# An antibody Fv against Rhodococcus PilT

The starting design is an antibody Fv set against the twitching mobility protein PilT from Rhodococcus, with VH over a strand and its neighboring loops and VL reaching across to a helical face. All structures and effects here come from prediction, and no binding has been measured.

Target: MTNSLPRVVVDTCVVLDFLIGIDADASARARSLLEGHEQRHLVVLPAIVVPEIAGCPAIRGDDGGKEARAARVALAHEWITGSRFLVAELSERLARRASNLATVYNLRGPDATVLATAIEWSCGVVYTRDRGLLKCSSDSLLVKEPPETPKLELRLLDSTGEPTAEARARRDIRAVGD

Starting design: VH: QVQLQQSGPGLVKPSGTLSLTCAVSGASISDDAYYSWVRQSPGRGLEWIGGIDDQGYPNYSPSLKSRVTMSVDQPKNQFSLHLTSVTAADTAVYYCARSKRDSSYWGQGTLVTVSS VL: DIQLTQSPSSLSVSVGDRVTITCRASQAIENMLAWYQQKPGKAPKLLLYAASKLASGVPSRFSGSGSGTDFTLTISSLQPEDFATYYCQHTMPPSFFGGGTKVEIK

Co-folded model of the target and the binder:
Amino acid sequence: MTNSLPRVVVDTCVVLDFLIGIDADASARARSLLEGHEQRHLVVLPAIVVPEIAGCPAIRGDDGGKEARAARVALAHEWITGSRFLVAELSERLARRASNLATVYNLRGPDATVLATAIEWSCGVVYTRDRGLLKCSSDSLLVKEPPETPKLELRLLDSTGEPTAEARARRDIRAVGD
Amino acid sequence: QVQLQQSGPGLVKPSGTLSLTCAVSGASISDDAYYSWVRQSPGRGLEWIGGIDDQGYPNYSPSLKSRVTMSVDQPKNQFSLHLTSVTAADTAVYYCARSKRDSSYWGQGTLVTVSS
Amino acid sequence: DIQLTQSPSSLSVSVGDRVTITCRASQAIENMLAWYQQKPGKAPKLLLYAASKLASGVPSRFSGSGSGTDFTLTISSLQPEDFATYYCQHTMPPSFFGGGTKVEIK
Repeated sequence: MTNSLPRVVVDTCVVLDFLIGIDADASARARSLLEGHEQRHLVVLPAIVVPEIAGCPAIRGDDGGKEARAARVALAHEWITGSRFLVAELSERLARRASNLATVYNLRGPDATVLATAIEWSCGVVYTRDRGLLKCSSDSLLVKEPPETPKLELRLLDSTGEPTAEARARRDIRAVGD
Repeated sequence: QVQLQQSGPGLVKPSGTLSLTCAVSGASISDDAYYSWVRQSPGRGLEWIGGIDDQGYPNYSPSLKSRVTMSVDQPKNQFSLHLTSVTAADTAVYYCARSKRDSSYWGQGTLVTVSS
Repeated sequence: DIQLTQSPSSLSVSVGDRVTITCRASQAIENMLAWYQQKPGKAPKLLLYAASKLASGVPSRFSGSGSGTDFTLTISSLQPEDFATYYCQHTMPPSFFGGGTKVEIK
């Protein structure tokens, strides 16, 4: 059953909308996508997402000192591993595909890498807010902003009455430095 | 089962606007799918006019870009084509299409004739 | 703009023949190529997507290869219902179709 789920790429900006973003609508949309992993689709993260999370100002900043920075990075990494997201390696072969896409379609390197990952992993959709990527939506691969959250109740708690894994990760990352 | 039903006038005057609508049944237009218009002149091959996703982000054929507009109407489960300043060269059979991964569904085709 | 050159423009063949149609892109387009079949008076029908993957409901006698500039559609043993015109399409916007290959009865 899980192997029949469609694969989707989630770009760094969408992951950050959930983990550290301040826009409630963007955060809810990102949460819905990430929580859909192994339920409605399989989330593929280009490996570059991992260091890009660590490198964003809210994570690598000096709030709470050097130890707080390391703790935020560790929590993000633990969350990615624990969620079982499919992290797609950047091999030389994939990098060469990305280089061709950048040249032919006039894309920046990171954008071309995201598209190459989607092609390599046979993904149907790339979720991003990057306007350069959004122009690449096509018959063979949709490139979309995260959709509106369904009008069903937000799932704040799991079946045992505890916060979901996603809700805990967001809370814990944001609380580091207190 | 997914079906696409085209509607719109088959005769348009020169310099006028060609307007076609494609109604989707058996699937929601808000699903992950790509919507396109393709035309075919008599005795000629297929020509891509443009495509649009459910969020309304369009791409158009470079040769038609200045005259073409596409839109999605999610409440009505429809998408539309508008081509302005038409000439006899725009006489063709027009098809709408919905693509999703391994599936492609096409409308029945509409012959649009540009004539006085 | 990506230009697609199909060859041949037409074929005269018999039922049971192996048919090979080529599509050449002016630049490397990865696997962003689809193949369509069209019969007179009908809308095109998707045969292959992502250069080599069979569309839903398409018989396994159809196959595709290529992942750069040179693409091939193969019909392993032509059936009576396979007489049609075949088009390749570069699917990344701006999209373009090839000129078509008409497969006719000999």

Numbering is sequential along each chain. Binder residues carry VH or VL, and the rest belong to the target.

VH D32 and VH D54 form salt bridges with K144, while VH Y34 lies against S137, S138, D139 and L142. VL E30 pairs with R97, and VL H90 and VL M92 meet Y105. Each design is compared with the baseline, the best so far.

## 1. VH N59R and VH R101N

VH N59 hydrogen-bonds to the K135 backbone, and VH R101 to the S122 backbone. Together the mutations make for an essentially unchanged binder in the prediction. VH R59 keeps its bond and adds packing on K135, while VH N101 has no steady contact. A gain and a loss may cancel.

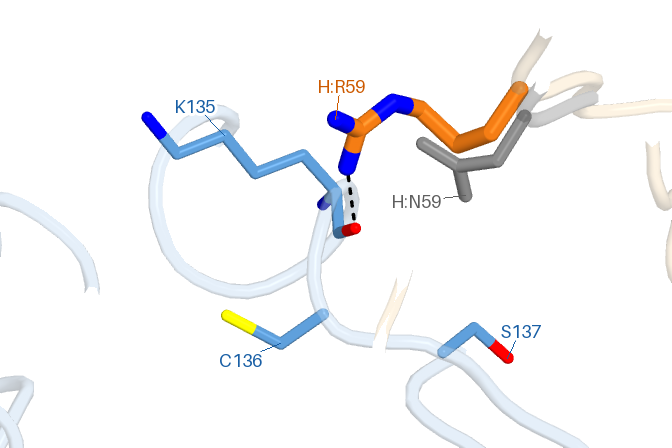
VH N59R near target K135, C136 and S137, with the old side chain gray, the new one orange and the target blue. The close-ups each come from a single predicted structure, whose polar contacts are dashed; the text goes by what most predictions agree on, which may be fewer bonds.

## 2. VH D32Y and VL E30Y

VH D32 pairs with K144 and rests on V125 and L142. VL E30 pairs with R97, rests on L101 and hydrogen-bonds to N100. The variant is predicted to bind far worse. Neither tyrosine can be placed with confidence. Trading two salt bridges for bulky rings plausibly unseats the Fv, though the blame cannot be divided.

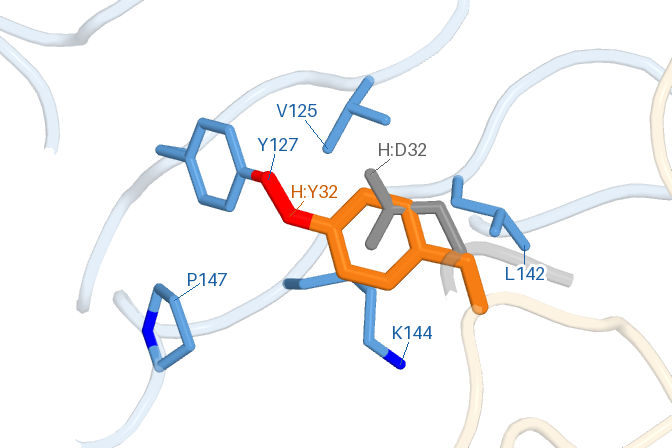
VH D32Y with target V125, Y127, L142, K144 and P147.

## 3. VH D32K

Here the aspartate facing K144 changes alone. By the model's reckoning, this is a weaker binder than the baseline. The lysine hydrogen-bonds to Y127 but gives up the salt bridge and the packing on V125 and L142. A positive charge probably sits poorly beside K144.

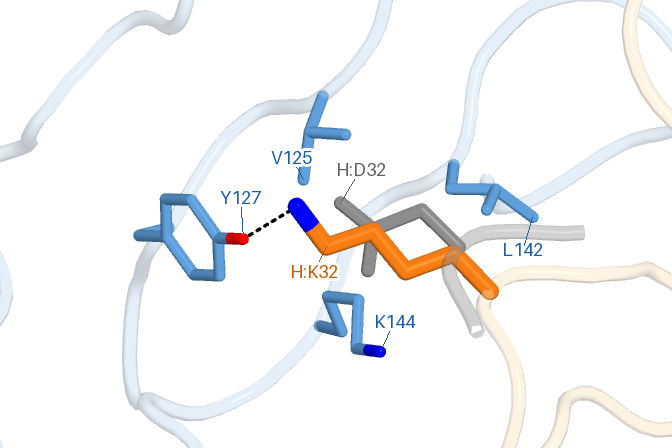
VH D32K with target V125, Y127, L142 and K144.

## 4. VH Q55K

VH Q55 lies along K144 and E145 and hydrogen-bonds to the E145 backbone. The predicted effect on binding is detrimental. The lysine merely grazes E148, and VH Y57 loses its own bond to E145. Glutamine's neutral amide seems better suited to this stretch of backbone.

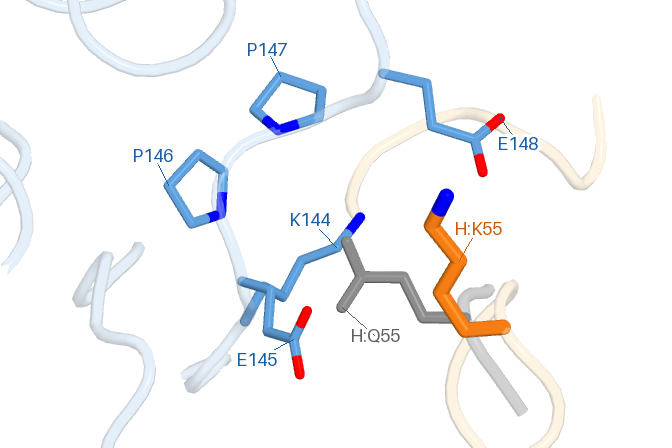
VH Q55K with target K144, E145 and E148.

## 5. VH Y57K

VH Y57 packs against E145 and hydrogen-bonds to it. The mutation comes out neutral for predicted binding. Lysine keeps the packing and forms a salt bridge with E145, apparently an even exchange for the tyrosine's bond.

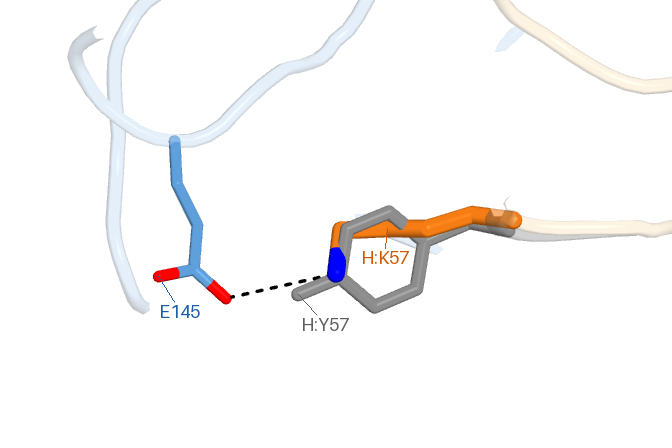
VH Y57K with target E145.

## 6. VH R101T and VL E30S

VH R101 bonds to the S122 backbone, and VL E30 engages R97, N100 and L101. Relative to the baseline, modelled binding is worse. Both shorter side chains barely reach the target, and VL M32 and VL H90 stop packing on Y105. Since design 1 tolerates losing VH R101, I suspect the missing R97 salt bridge, but neither mutation is isolated.

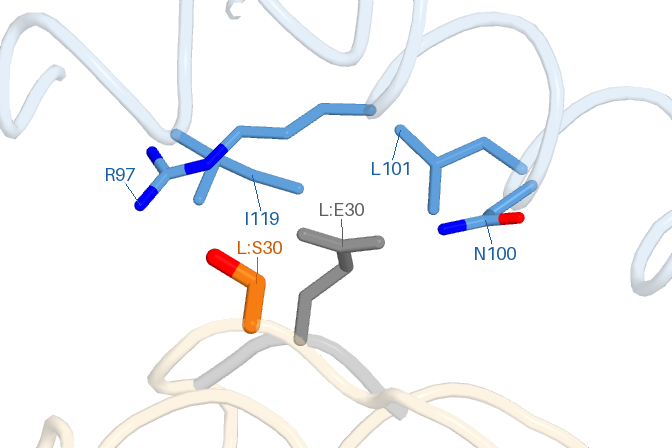
VL E30S with target R97, N100, L101 and I119.

## 7. VH A33I and VH S36D

VH A33 grazes L142, and VH S36 has no steady contact. The pair makes for about the same predicted binder. The isoleucine still only grazes L142, while the aspartate puts a like charge near D139, and VL Q89 loses its bond to that residue. The contacts do not explain why this costs so little.

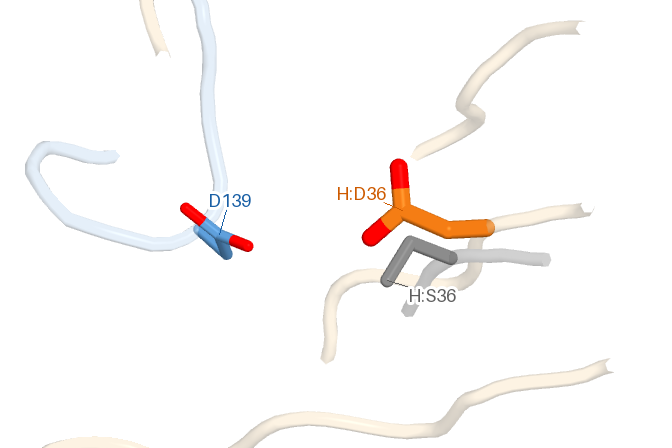
VH S36D with target D139.

## 8. VH N59L

Leucine replaces the asparagine bonded to the K135 backbone. This variant is expected to bind far worse. Leucine packs on K135, but its side chain cannot hydrogen-bond as asparagine and arginine do. The site may need a polar group, although the contacts alone hardly account for so large a drop.

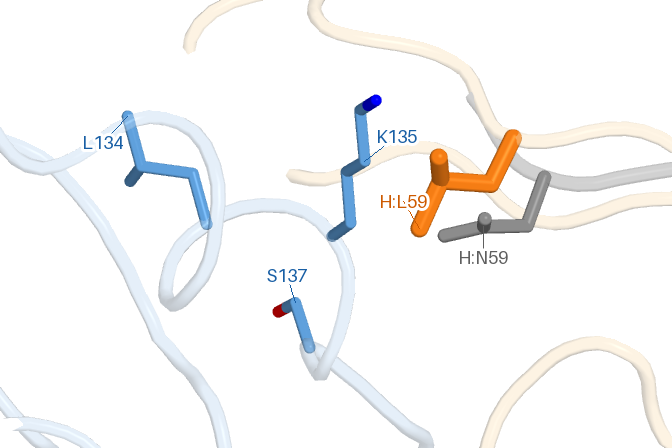
VH N59L with target L134, K135 and S137.

## 9. VH D31Y and VH D53G

VH D31 has no steady contact, and VH D53 lightly touches S137 and L142 through K144. The model makes this a weaker binder than the baseline. VH Y31 gains a backbone hydrogen bond to K144, but the glycine holds nothing, and VH D32 and VH Y34 both come off L142. Either mutation might shift the loops that cover this strand.

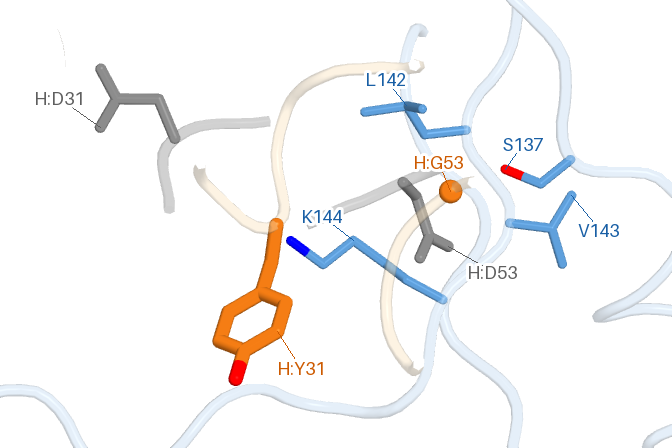
VH D53G and VH D31Y with target S137, L142, V143 and K144.

## 10. VH Y57R and VL N31T

VH Y57 packs and hydrogen-bonds at E145, while VL N31 grazes I119. The computed effect on binding is favorable, and this becomes the baseline. Arginine forms a salt bridge with E145 and also packs on L134, whereas the threonine only brushes R97 and I119. Lysine made the bridge without benefit, so the extra reach to L134 may matter, but the threonine could contribute too.

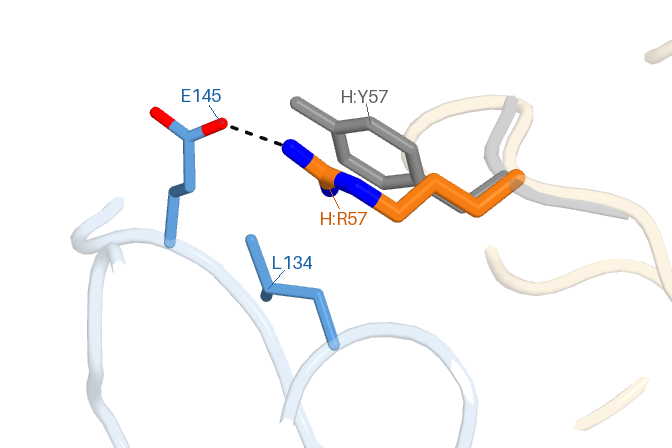
VH Y57R with target L134 and E145.

## 11. VL M92L

VL M92 packs against Y105 and C136. The mutation is unfavorable for predicted binding. Leucine stays on Y105 and adds a backbone hydrogen bond there, but loses C136. VL E30 also comes off L101, and VL H90 no longer packs on Y105. Flexible, unbranched methionine probably fits this space better.

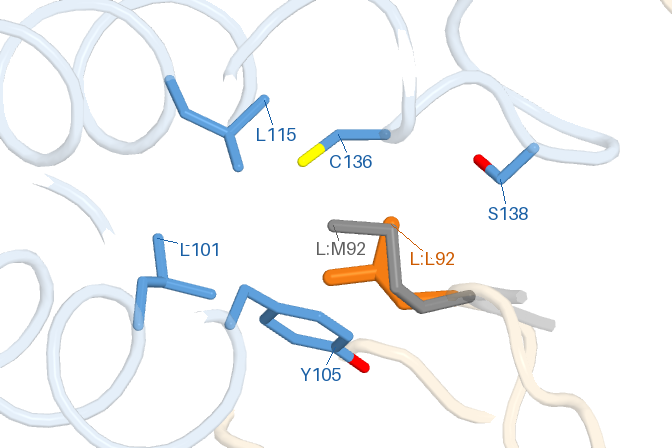
VL M92L with target L101, Y105, L115, C136 and S138.

## 12. VL E30D

VL E30 contacts R97, N100 and L101. Set against the baseline, predicted binding is better, and the mutation is carried forward. Aspartate keeps the R97 salt bridge and the packing on R97 and L101, but drops the N100 bond. No new contact explains the gain; perhaps the shorter side chain gives up less freedom on binding.

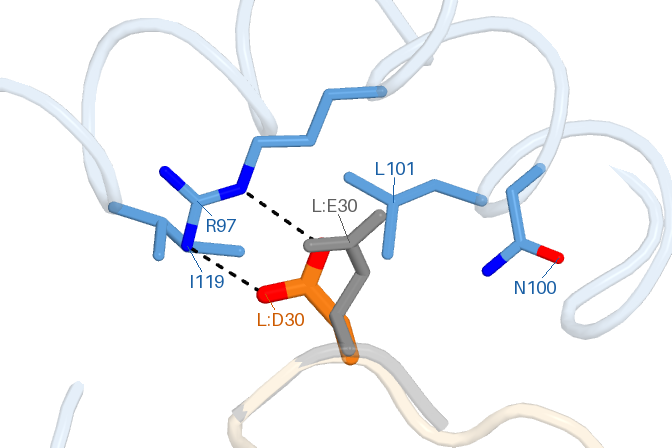
VL E30D with target R97, N100, L101 and I119.

## 13. VH S99D and VL I29L

VH S99 rests on D139, and VL I29 grazes Y105. These mutations make for a worse binder in the model. The leucine still only grazes Y105, while the aspartate brings a like charge to D139. VL Q89 loses its bond to D139 and VL A28 its bond to N100, though VL T91 gains contacts. Repulsion is plausible but unproven, since design 7 tolerates an acid nearby.

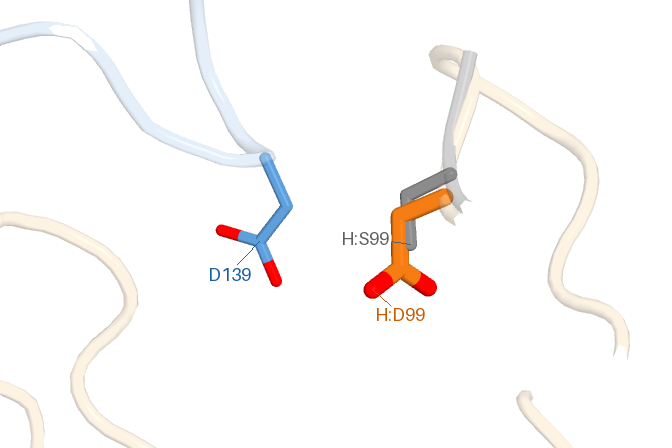
VH S99D with target D139.

## 14. VH N59E

In the present baseline, VH N59 only brushes K135 and S137. The variant is predicted to bind about equally. Glutamate barely reaches K135 and forms no salt bridge, and VL Q89 loses its D139 bond. With arginine tolerated earlier, polarity seems to count here more than charge.

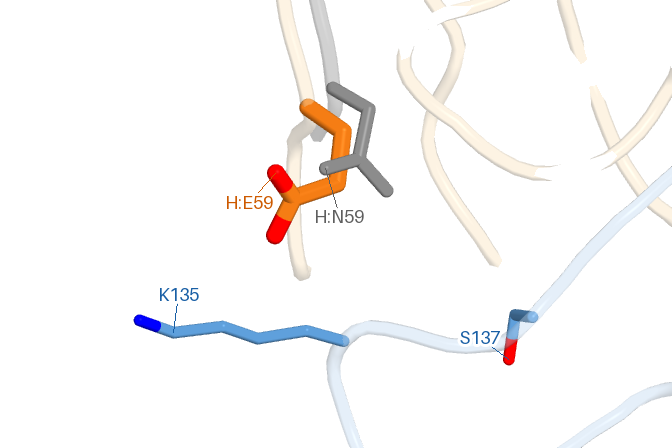
VH N59E with target K135 and S137.

## 15. VH S99R

Arginine replaces the serine resting on D139. By the model's reckoning, this binder is about as good as the baseline. It packs on D139 without forming a salt bridge, which may be why the opposite charge earns nothing. New contacts from VH D53 to S137 bring no evident benefit.

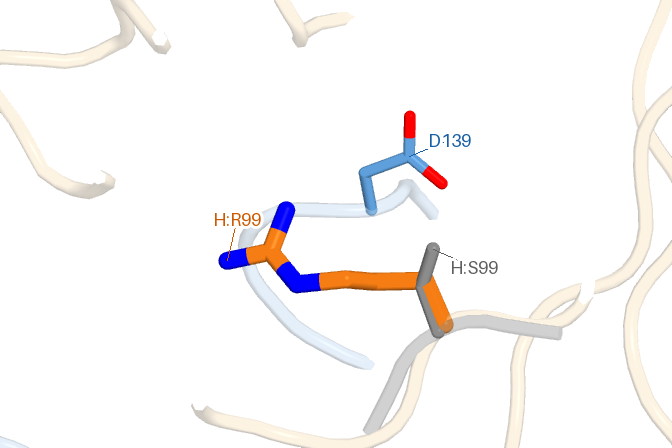
VH S99R with target D139.

## 16. VL A28Y

VL A28 hydrogen-bonds to N100 through its backbone. The predicted effect on binding is neutral. Tyrosine packs on N100 and V104, but the backbone bond disappears, so one contact probably offsets the other.

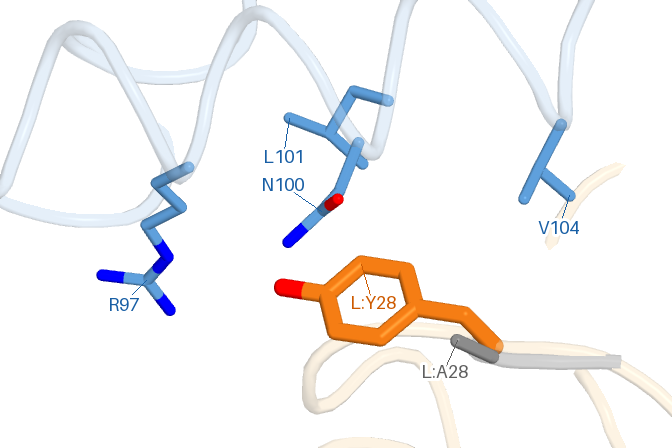
VL A28Y with target R97, N100, L101 and V104.

## What the target wants

The best design is design 12, which carries VH Y57R, VL N31T and VL E30D. It is predicted to bind better than the start, with a confidently modelled interface.

Final design: VH: QVQLQQSGPGLVKPSGTLSLTCAVSGASISDDAYYSWVRQSPGRGLEWIGGIDDQGRPNYSPSLKSRVTMSVDQPKNQFSLHLTSVTAADTAVYYCARSKRDSSYWGQGTLVTVSS VL: DIQLTQSPSSLSVSVGDRVTITCRASQAIDTMLAWYQQKPGKAPKLLLYAASKLASGVPSRFSGSGSGTDFTLTISSLQPEDFATYYCQHTMPPSFFGGGTKVEIK

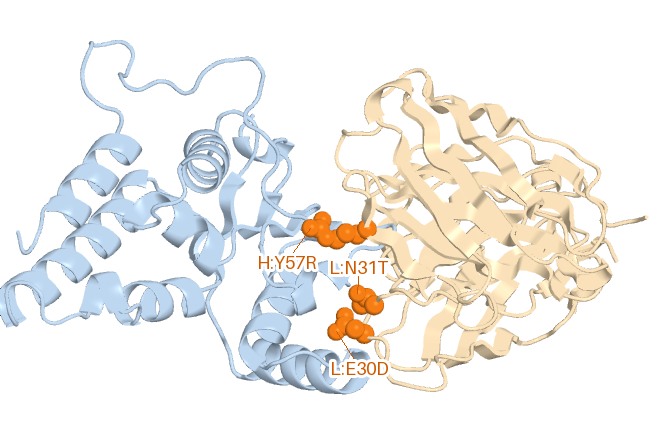
The final complex, with the target pale blue, the binder pale orange and the mutated side chains as orange spheres.

The predictions favor acids facing the target's basic residues: aspartate at VH 32 against K144, joined by VH D54, and aspartate rather than glutamate at VL 30 against R97. At E145 they favor glutamine at VH 55 for the backbone bond and arginine at VH 57, though the arginine's gain is seen only alongside VL N31T.

Between these charged sites, they favor methionine at VL 92, spanning Y105 and C136, and a polar side chain at VH 59. VH Y34, VL H90 and VL P93 also carry the final interface but are never varied.

The predictions argue against lysine at VH 32 or VH 55, leucine at VH 59 or VL 92, and replacing the acids at VH 32 and VL 30 together with bulky rings. Less certainly, they discourage an acid at VH 99 and changes that loosen the packing on L142.